# Tuning a minibinder against a DC1 domain-containing protein

We began with a 78-residue helical minibinder, which lay with its first two helices against the strands and loops of the target, a DC1 domain-containing protein from Lamiales. Every structure and every change in binding you will meet here was computed from predicted interfaces, and none was measured.

Target: MGTSYHHFSHPHPLEIIICNQQTKELSPSSSCPGCNLKPSGVIYSCTICEFLLHKKCFEMPKMITHVGHKGHPFTLLPEPTYATGFFRCDACWGVGNGFSYHCRPCGMDLHLLCAALPLTITHAAHAHKLHLVYGSPYANKNFICDICKAFGQDHWLYRCGSCGFDAHLGCAAAGGV

Starting design: SFENLNAPLTEEEVSRAFDRLHALISSYVDDPALAKRLFRAVKMQLFSDEARRELMSLADEHGDSEAAHSLFRRFMSQ

The two are predicted to dock like this:
């Protein structure tokens, strides 16, 4: 047996495994509660139940600051504080139900993946780098995503300011290189 | 009326509830930044269905930023 690990979000011991190289069977519906993505690469897997975390999700700090929200730290919560069991991500405006970074003084919530988004990315739909911007630059606060052509609102976006190219976080990240 | 948050909700129902709450606040608050801060405050106060209903009723009846600001101060000070 390898080294036993513990994460504050789970009462049982965890072990490191590498997906597809270990013979441990994982349910097809398995997901990491940190990011809600399927297990891949190096994971911390429970020795007793089907709980798992990606290595990067396991390693996410319990408290962070973010340039998009100065003044207050975020605390990593394994469950939302809201009675519904869901939160609204202030970066992408999507709903979440797993781990979140929560700012208690102001009620701001972030998905782990949104909190970890790079400050710049590239995407095949645009020749220039896109920069992470923490709200719509327009007076009415709406934008049109140039990748999917749907509206965005006053949430975070990737933008090329010189060209006026705007993209949802998910659209830019999904096809980014 | 605001959705019944006492029953288990699907992700889609929660998303619609959040969108309706934000839209309601935005209909009474002209400043988008204030509307978003108020939305976050209301979200944090939804530990009680009674408080949520009170906030939504006051926001629905008051169409200016002073009423919305008063709601925000009241619930943030609890």
């Amino acid at each position: 047996m390898g080294t036993s690990y513990h994460h504050f979000s789970h009462p049982h011991p965890l072990e490191i495994i590498i997906c597809n190289q270990q013979t441990k069977e994982l349910s097809p519906s398995s997901s990491c509660p940190g990011c809600n993505l399927k297990p891949s690469g190096v994971i911390y897997s429970c020795t007793i139940c089907e709980f798992l975390l990606h290595k990067k999700c396991f390693e996410m700090p319990k408290m962070i600051t973010h340039v998009g929200h100065k003044g207050h730290p975020f605390t990593l919560l394994p469950e939302p504080t809201y009675a519904t069991g869901f939160f609204r991500c202030d970066a992408c405006w999507g709903v979440g139900n797993g781990f979140s970074y929560h700012c208690r003084p102001c009620g701001m919530d972030l998905h782990l993946l949104c909190a970890a988004l790079p400050l710049t990315i590239t995407h095949a739909a645009h020749a220039h780098k896109l920069h992470l911007v923490y709200g719509s630059p327009y007076a009415n606060k709406n934008f049109i995503c140039d990748i999917c052509k749907a509206f965005g609102q006053d949430h975070w976006l990737y933008r090329c300011g010189s060209c006026g190219f705007d993209a949802h976080l998910g659209c830019a990240a999904a096809g980014g290189v | 009326s605001f959705e019944n948050l006492n029953a288990p909700l699907t992700e889609e129902e929660v998303s619609r509830a959040f969108d309706r709450l934000h839209a309601l606040i935005s209909s009474y608050v002209d400043d988008p930044a204030l509307a978003k801060r108020l939305f976050r405050a209301v979200k944090m106060q939804l530990f009680s269905d009674e408080a949520r209903r009170e906030l939504m009723s006051l926001a629905d009846e008051h169409g200016d930023s002073e009423a919305a600001h008063s709601l925000f101060r009241r619930f943030m000070s609890q």

On the binder's first helix, Phe18 rested against target Phe87 and Arg88, while Asp19 paired with that arginine. On the second, Phe39 met target Arg88 and Trp93, and Arg40 and Lys43 formed salt bridges to target Asp90 and Asp109.

A script chose the mutations, applying each round's to the best design so far, the incumbent. Mutated positions are always the binder's.

## Round 1: H22F

H22F ranked level with the starting design, which stayed. His22, on the first helix, had leaned on target Trp93. Phenylalanine might suit such an aromatic neighbour, but the variant had no reliable pose to tell us.

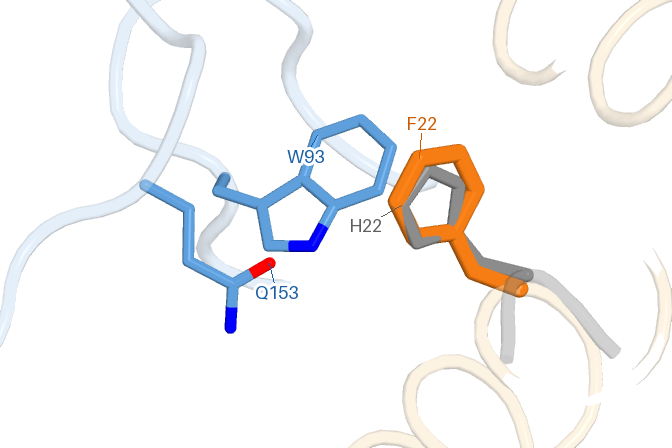
H22F beside target Trp93 and Gln153, with the old side chain gray, the new one orange and target residues blue. Each close-up shows one of several predicted models, with close polar atoms joined by dashes; the text counts only contacts that most of the models share.

## Round 2: F39Y/F47W

F39Y/F47W ranked lower and was dropped. Phe39 had lain against target Arg88 and Trp93, and Phe47, in a loop, against target Thr81 and Tyr82. Both replacements added size and a polar group, but with an uncertain pose and paired mutations, we could blame neither alone.

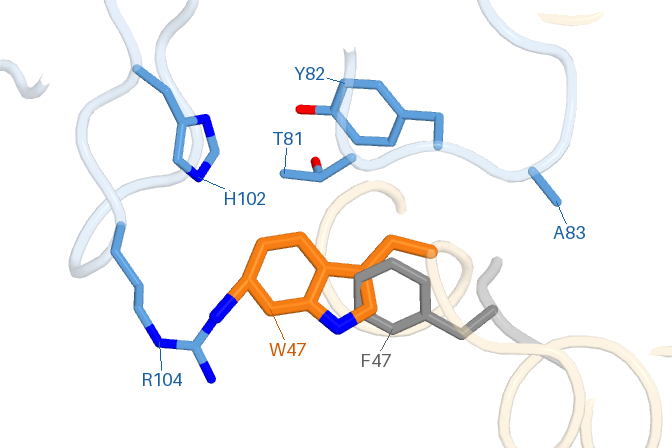
F47W with target Thr81, Tyr82, Ala83, His102 and Arg104.

## Round 3: F39D

F39D also ranked lower, and we left it behind. Aspartate might have paired with target Arg88, but it offered no ring to cover target Trp93. That lost surface was a plausible cause, though the variant could not be placed confidently.

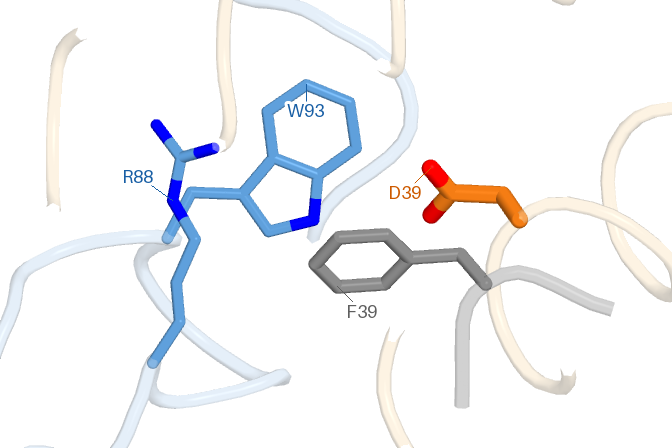
F39D near target Arg88 and Trp93.

## Round 4: L5I

With L5I the ranking held, and so did the incumbent. Leu5, in the opening loop, had no lasting contact with the target, and the isoleucine variant gave no dependable pose.

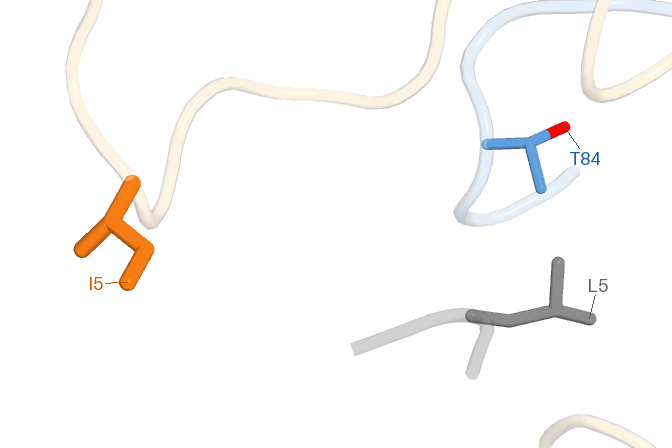
L5I, laid onto the earlier design's pose, near target Thr84.

## Round 5: R40Q

R40Q ranked lower and was discarded. Arg40 had paired with target Asp90 while lying along target Cys106, Gly107 and Met108. Glutamine is shorter and neutral, so the missing salt bridge probably mattered, although the new pose was uncertain.

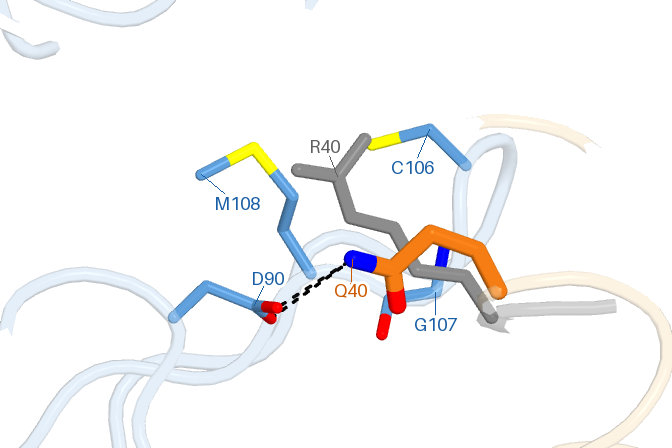
R40Q with target Asp90, Cys106, Gly107 and Met108.

## Round 6: L9M/F47T

L9M/F47T ranked higher and became the incumbent. Leu9, in a loop, had only grazed target Thr84 and Phe86; the flexible methionine settled against Thr84. Thr47 merely brushed target Thr81 and Ala83, giving up the phenylalanine's packing.

Nearby, binder Leu46 gained a backbone-to-backbone hydrogen bond with target Ala83 and binder Leu55 reached Thr84, though Lys43 lost its hydrogen bond to target Tyr82. Perhaps the smaller residue let the loops draw together, but neither mutation was tested alone.

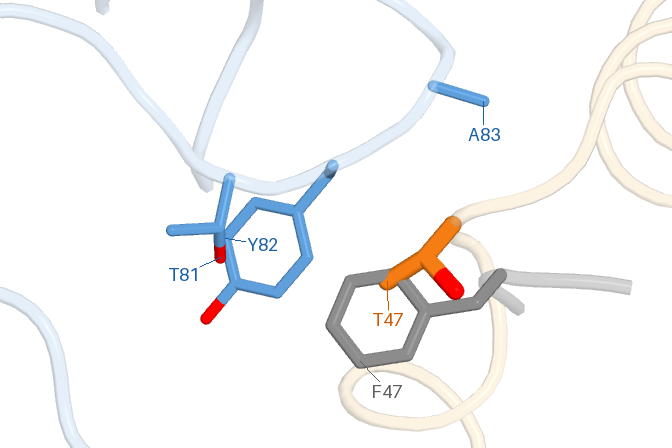
F47T beside target Thr81, Tyr82 and Ala83.

## Round 7: E11T/F39W

E11T/F39W left the ranking about where it was and was not kept. On the first helix, Glu11 had touched target Phe86 and Val95; the shorter threonine reached only Val95. Trp39 preserved the packing on target Arg88 and Trp93, suggesting that a larger ring could fit. Binder Lys43 traded packing on target Tyr82 for a hydrogen bond, and Lys36 slipped off Trp93.

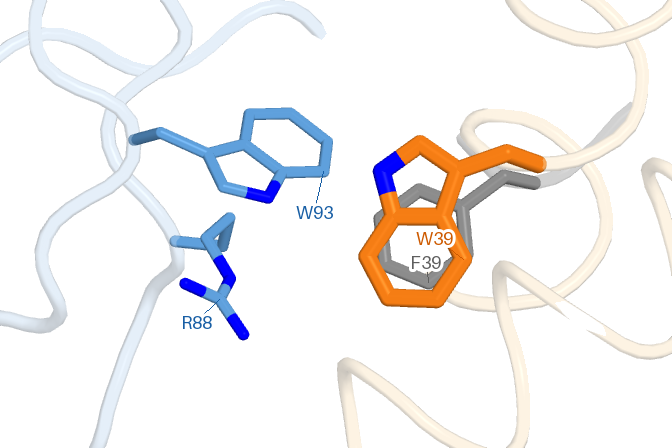
F39W against target Arg88 and Trp93.

## Round 8: M56K

M56K ranked higher, and we carried it forward. Neither methionine nor lysine at this third-helix position held any contact with the target, and neighbouring Leu55 lost its packing on target Thr84. The contacts did not explain the gain.

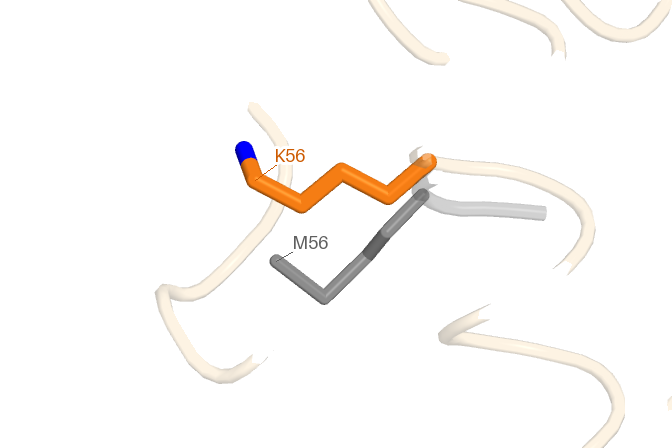
M56K, with no target residue close enough to draw.

## Round 9: K36R/S48F

K36R/S48F ranked far lower, so the incumbent stood. Lys36, on the second helix, had lain on target Trp93 and hydrogen-bonded to the backbone of target Asp154. Ser48, in a loop, had just skimmed target Ala83. Arginine's broader tip or phenylalanine's bulk might have crowded the interface, but without a trustworthy pose we could not say which.

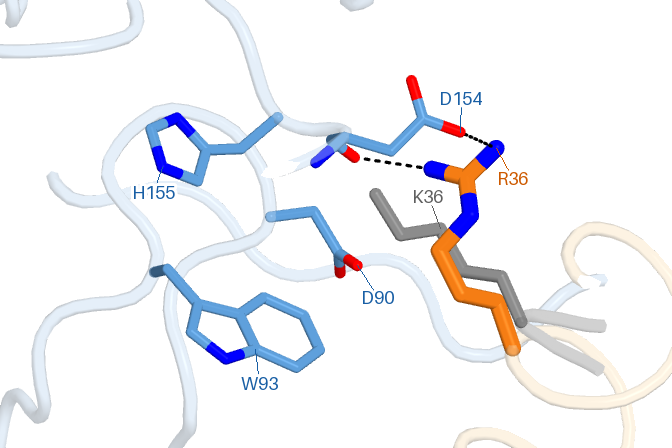
K36R among target Asp90, Trp93, Asp154 and His155.

## Round 10: M44Q/H62G

M44Q/H62G ranked higher and took over as the incumbent. Met44, on the second helix, had packed against target Cys106 and Gly107; glutamine kept only Gly107, while bringing an amide capable of hydrogen bonding. Loop position 62 stayed clear of the target before and after. These contacts left the gain unexplained, and we could not divide the credit.

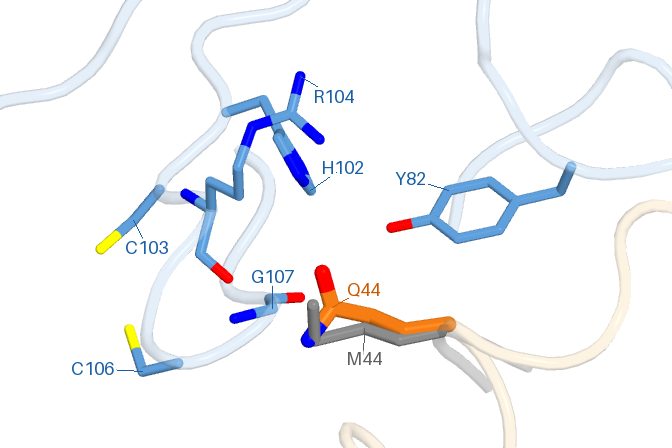
M44Q with target Tyr82, His102, Cys103, Arg104, Cys106 and Gly107.

## Round 11: D49E

D49E made no real difference to the ranking and was set aside. It lengthened an acidic side chain on the third helix, and neither version engaged the target.

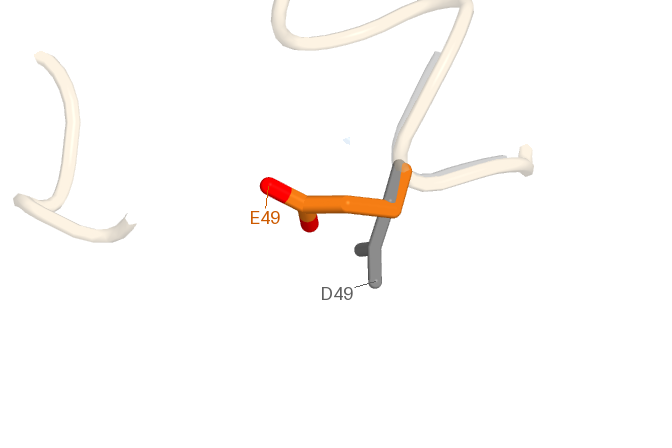
D49E, with no target residue within drawing range.

## Round 12: V14A

V14A ranked higher, giving us a new incumbent. Like valine, alanine on the first helix touched target Thr84 and Phe86, but now binder Phe18 gained packing on Thr84, Phe86 and Phe87. The smaller side chain may have let that ring settle closer. This apparently outweighed binder His22, Pro32 and Phe39 losing touch with target Trp93, Lys141 and Arg88, respectively.

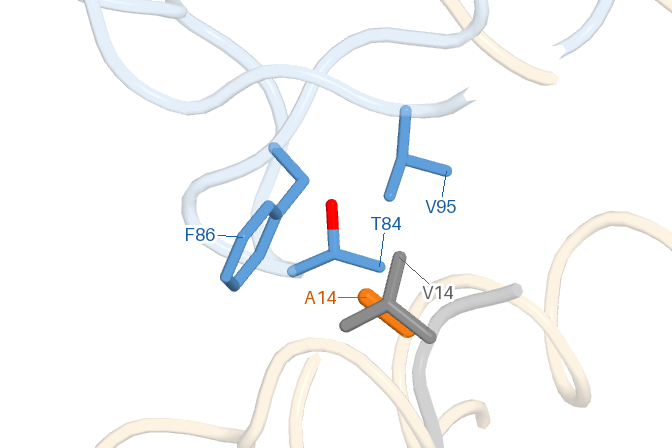
V14A beside target Thr84, Phe86 and Val95.

## Round 13: L46R/A51E

L46R/A51E ranked far lower and went no further. Arg46 kept the loop's backbone bond to target Ala83, but Glu51, on the third helix, lost alanine's faint contact with that residue. Binder Ala14 and Ser15 came away from target Thr84 and Val95, and Gln44 lost a hydrogen bond to the backbone of target Arg104, although His22 and Phe39 recovered their packing. Long, charged side chains may have unsettled the fit, with either or both responsible.

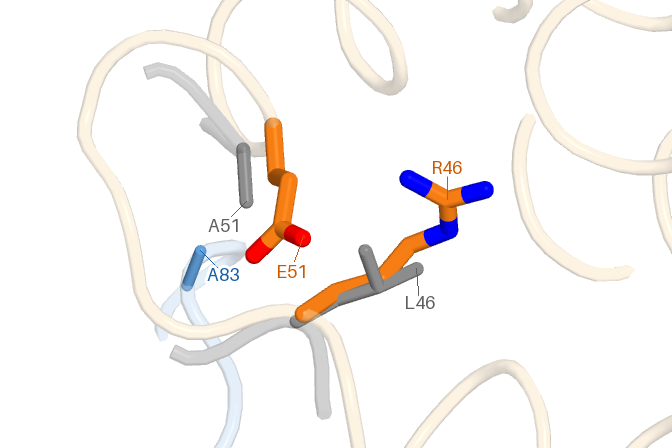
L46R/A51E near target Ala83.

## Round 14: E11A

E11A ranked about even with the incumbent, which remained. Alanine still touched target Phe86, but both it and binder Ser15 lost contact with target Val95. As the threonine variant had suggested, glutamate seemed dispensable here.

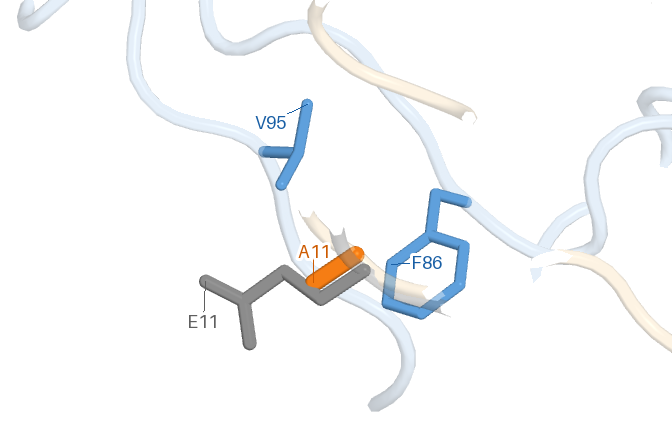
E11A with target Phe86 and Val95.

## Round 15: D19A

The ranking barely moved with D19A, and we kept aspartate. Alanine gave up the salt bridge to target Arg88, and binder Ser15 lost its backbone hydrogen bond there, while Lys36 and Phe39 left target Trp93. However, binder His22 hydrogen-bonded to Arg88 and packed on Trp93, and Pro32 regained target Lys141, perhaps compensating.

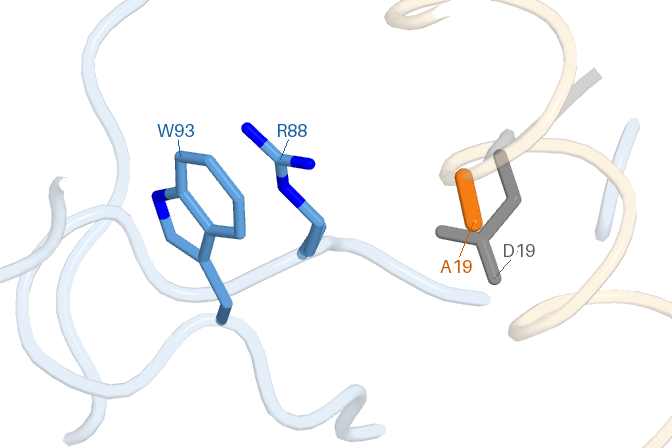
D19A near target Arg88 and Trp93.

## What this target wants

The best design came from round 12 and carried L9M/V14A/M44Q/F47T/M56K/H62G. It ranked far higher than the start, with a confidently predicted interface.

Final design: SFENLNAPMTEEEASRAFDRLHALISSYVDDPALAKRLFRAVKQQLTSDEARRELKSLADEGGDSEAAHSLFRRFMSQ

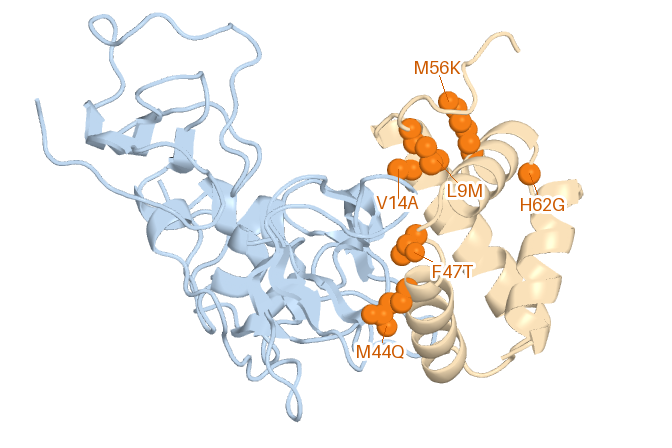
The whole final complex, target pale blue and binder pale orange, with side chains that differ from the start as orange spheres.

So what did the predictions favor? On the binder's first helix, they favored a small residue at 14 beside aromatic Phe18, covering the target's Thr84, Phe86 and Phe87, with Met9 alongside. Glu11 and even the Asp19 salt bridge were replaceable.

On the second helix, they favored a ring at 39 against target Trp93 and positive side chains at 36, 40 and 43, reaching the target's Asp154 backbone, Asp90 and Asp109. Gln44 ended up hydrogen-bonded to target His102 and the Arg104 backbone. Just beyond, the backbone of Leu46 held target Ala83, with a small residue at 47.

The predictions argued against aspartate at 39, against removing the charge at 40, and against the pairs F39Y/F47W, K36R/S48F and L46R/A51E. Each pair added bulk near the target's Thr81 to Ala83 loop, a suggestive pattern that no single mutation confirmed.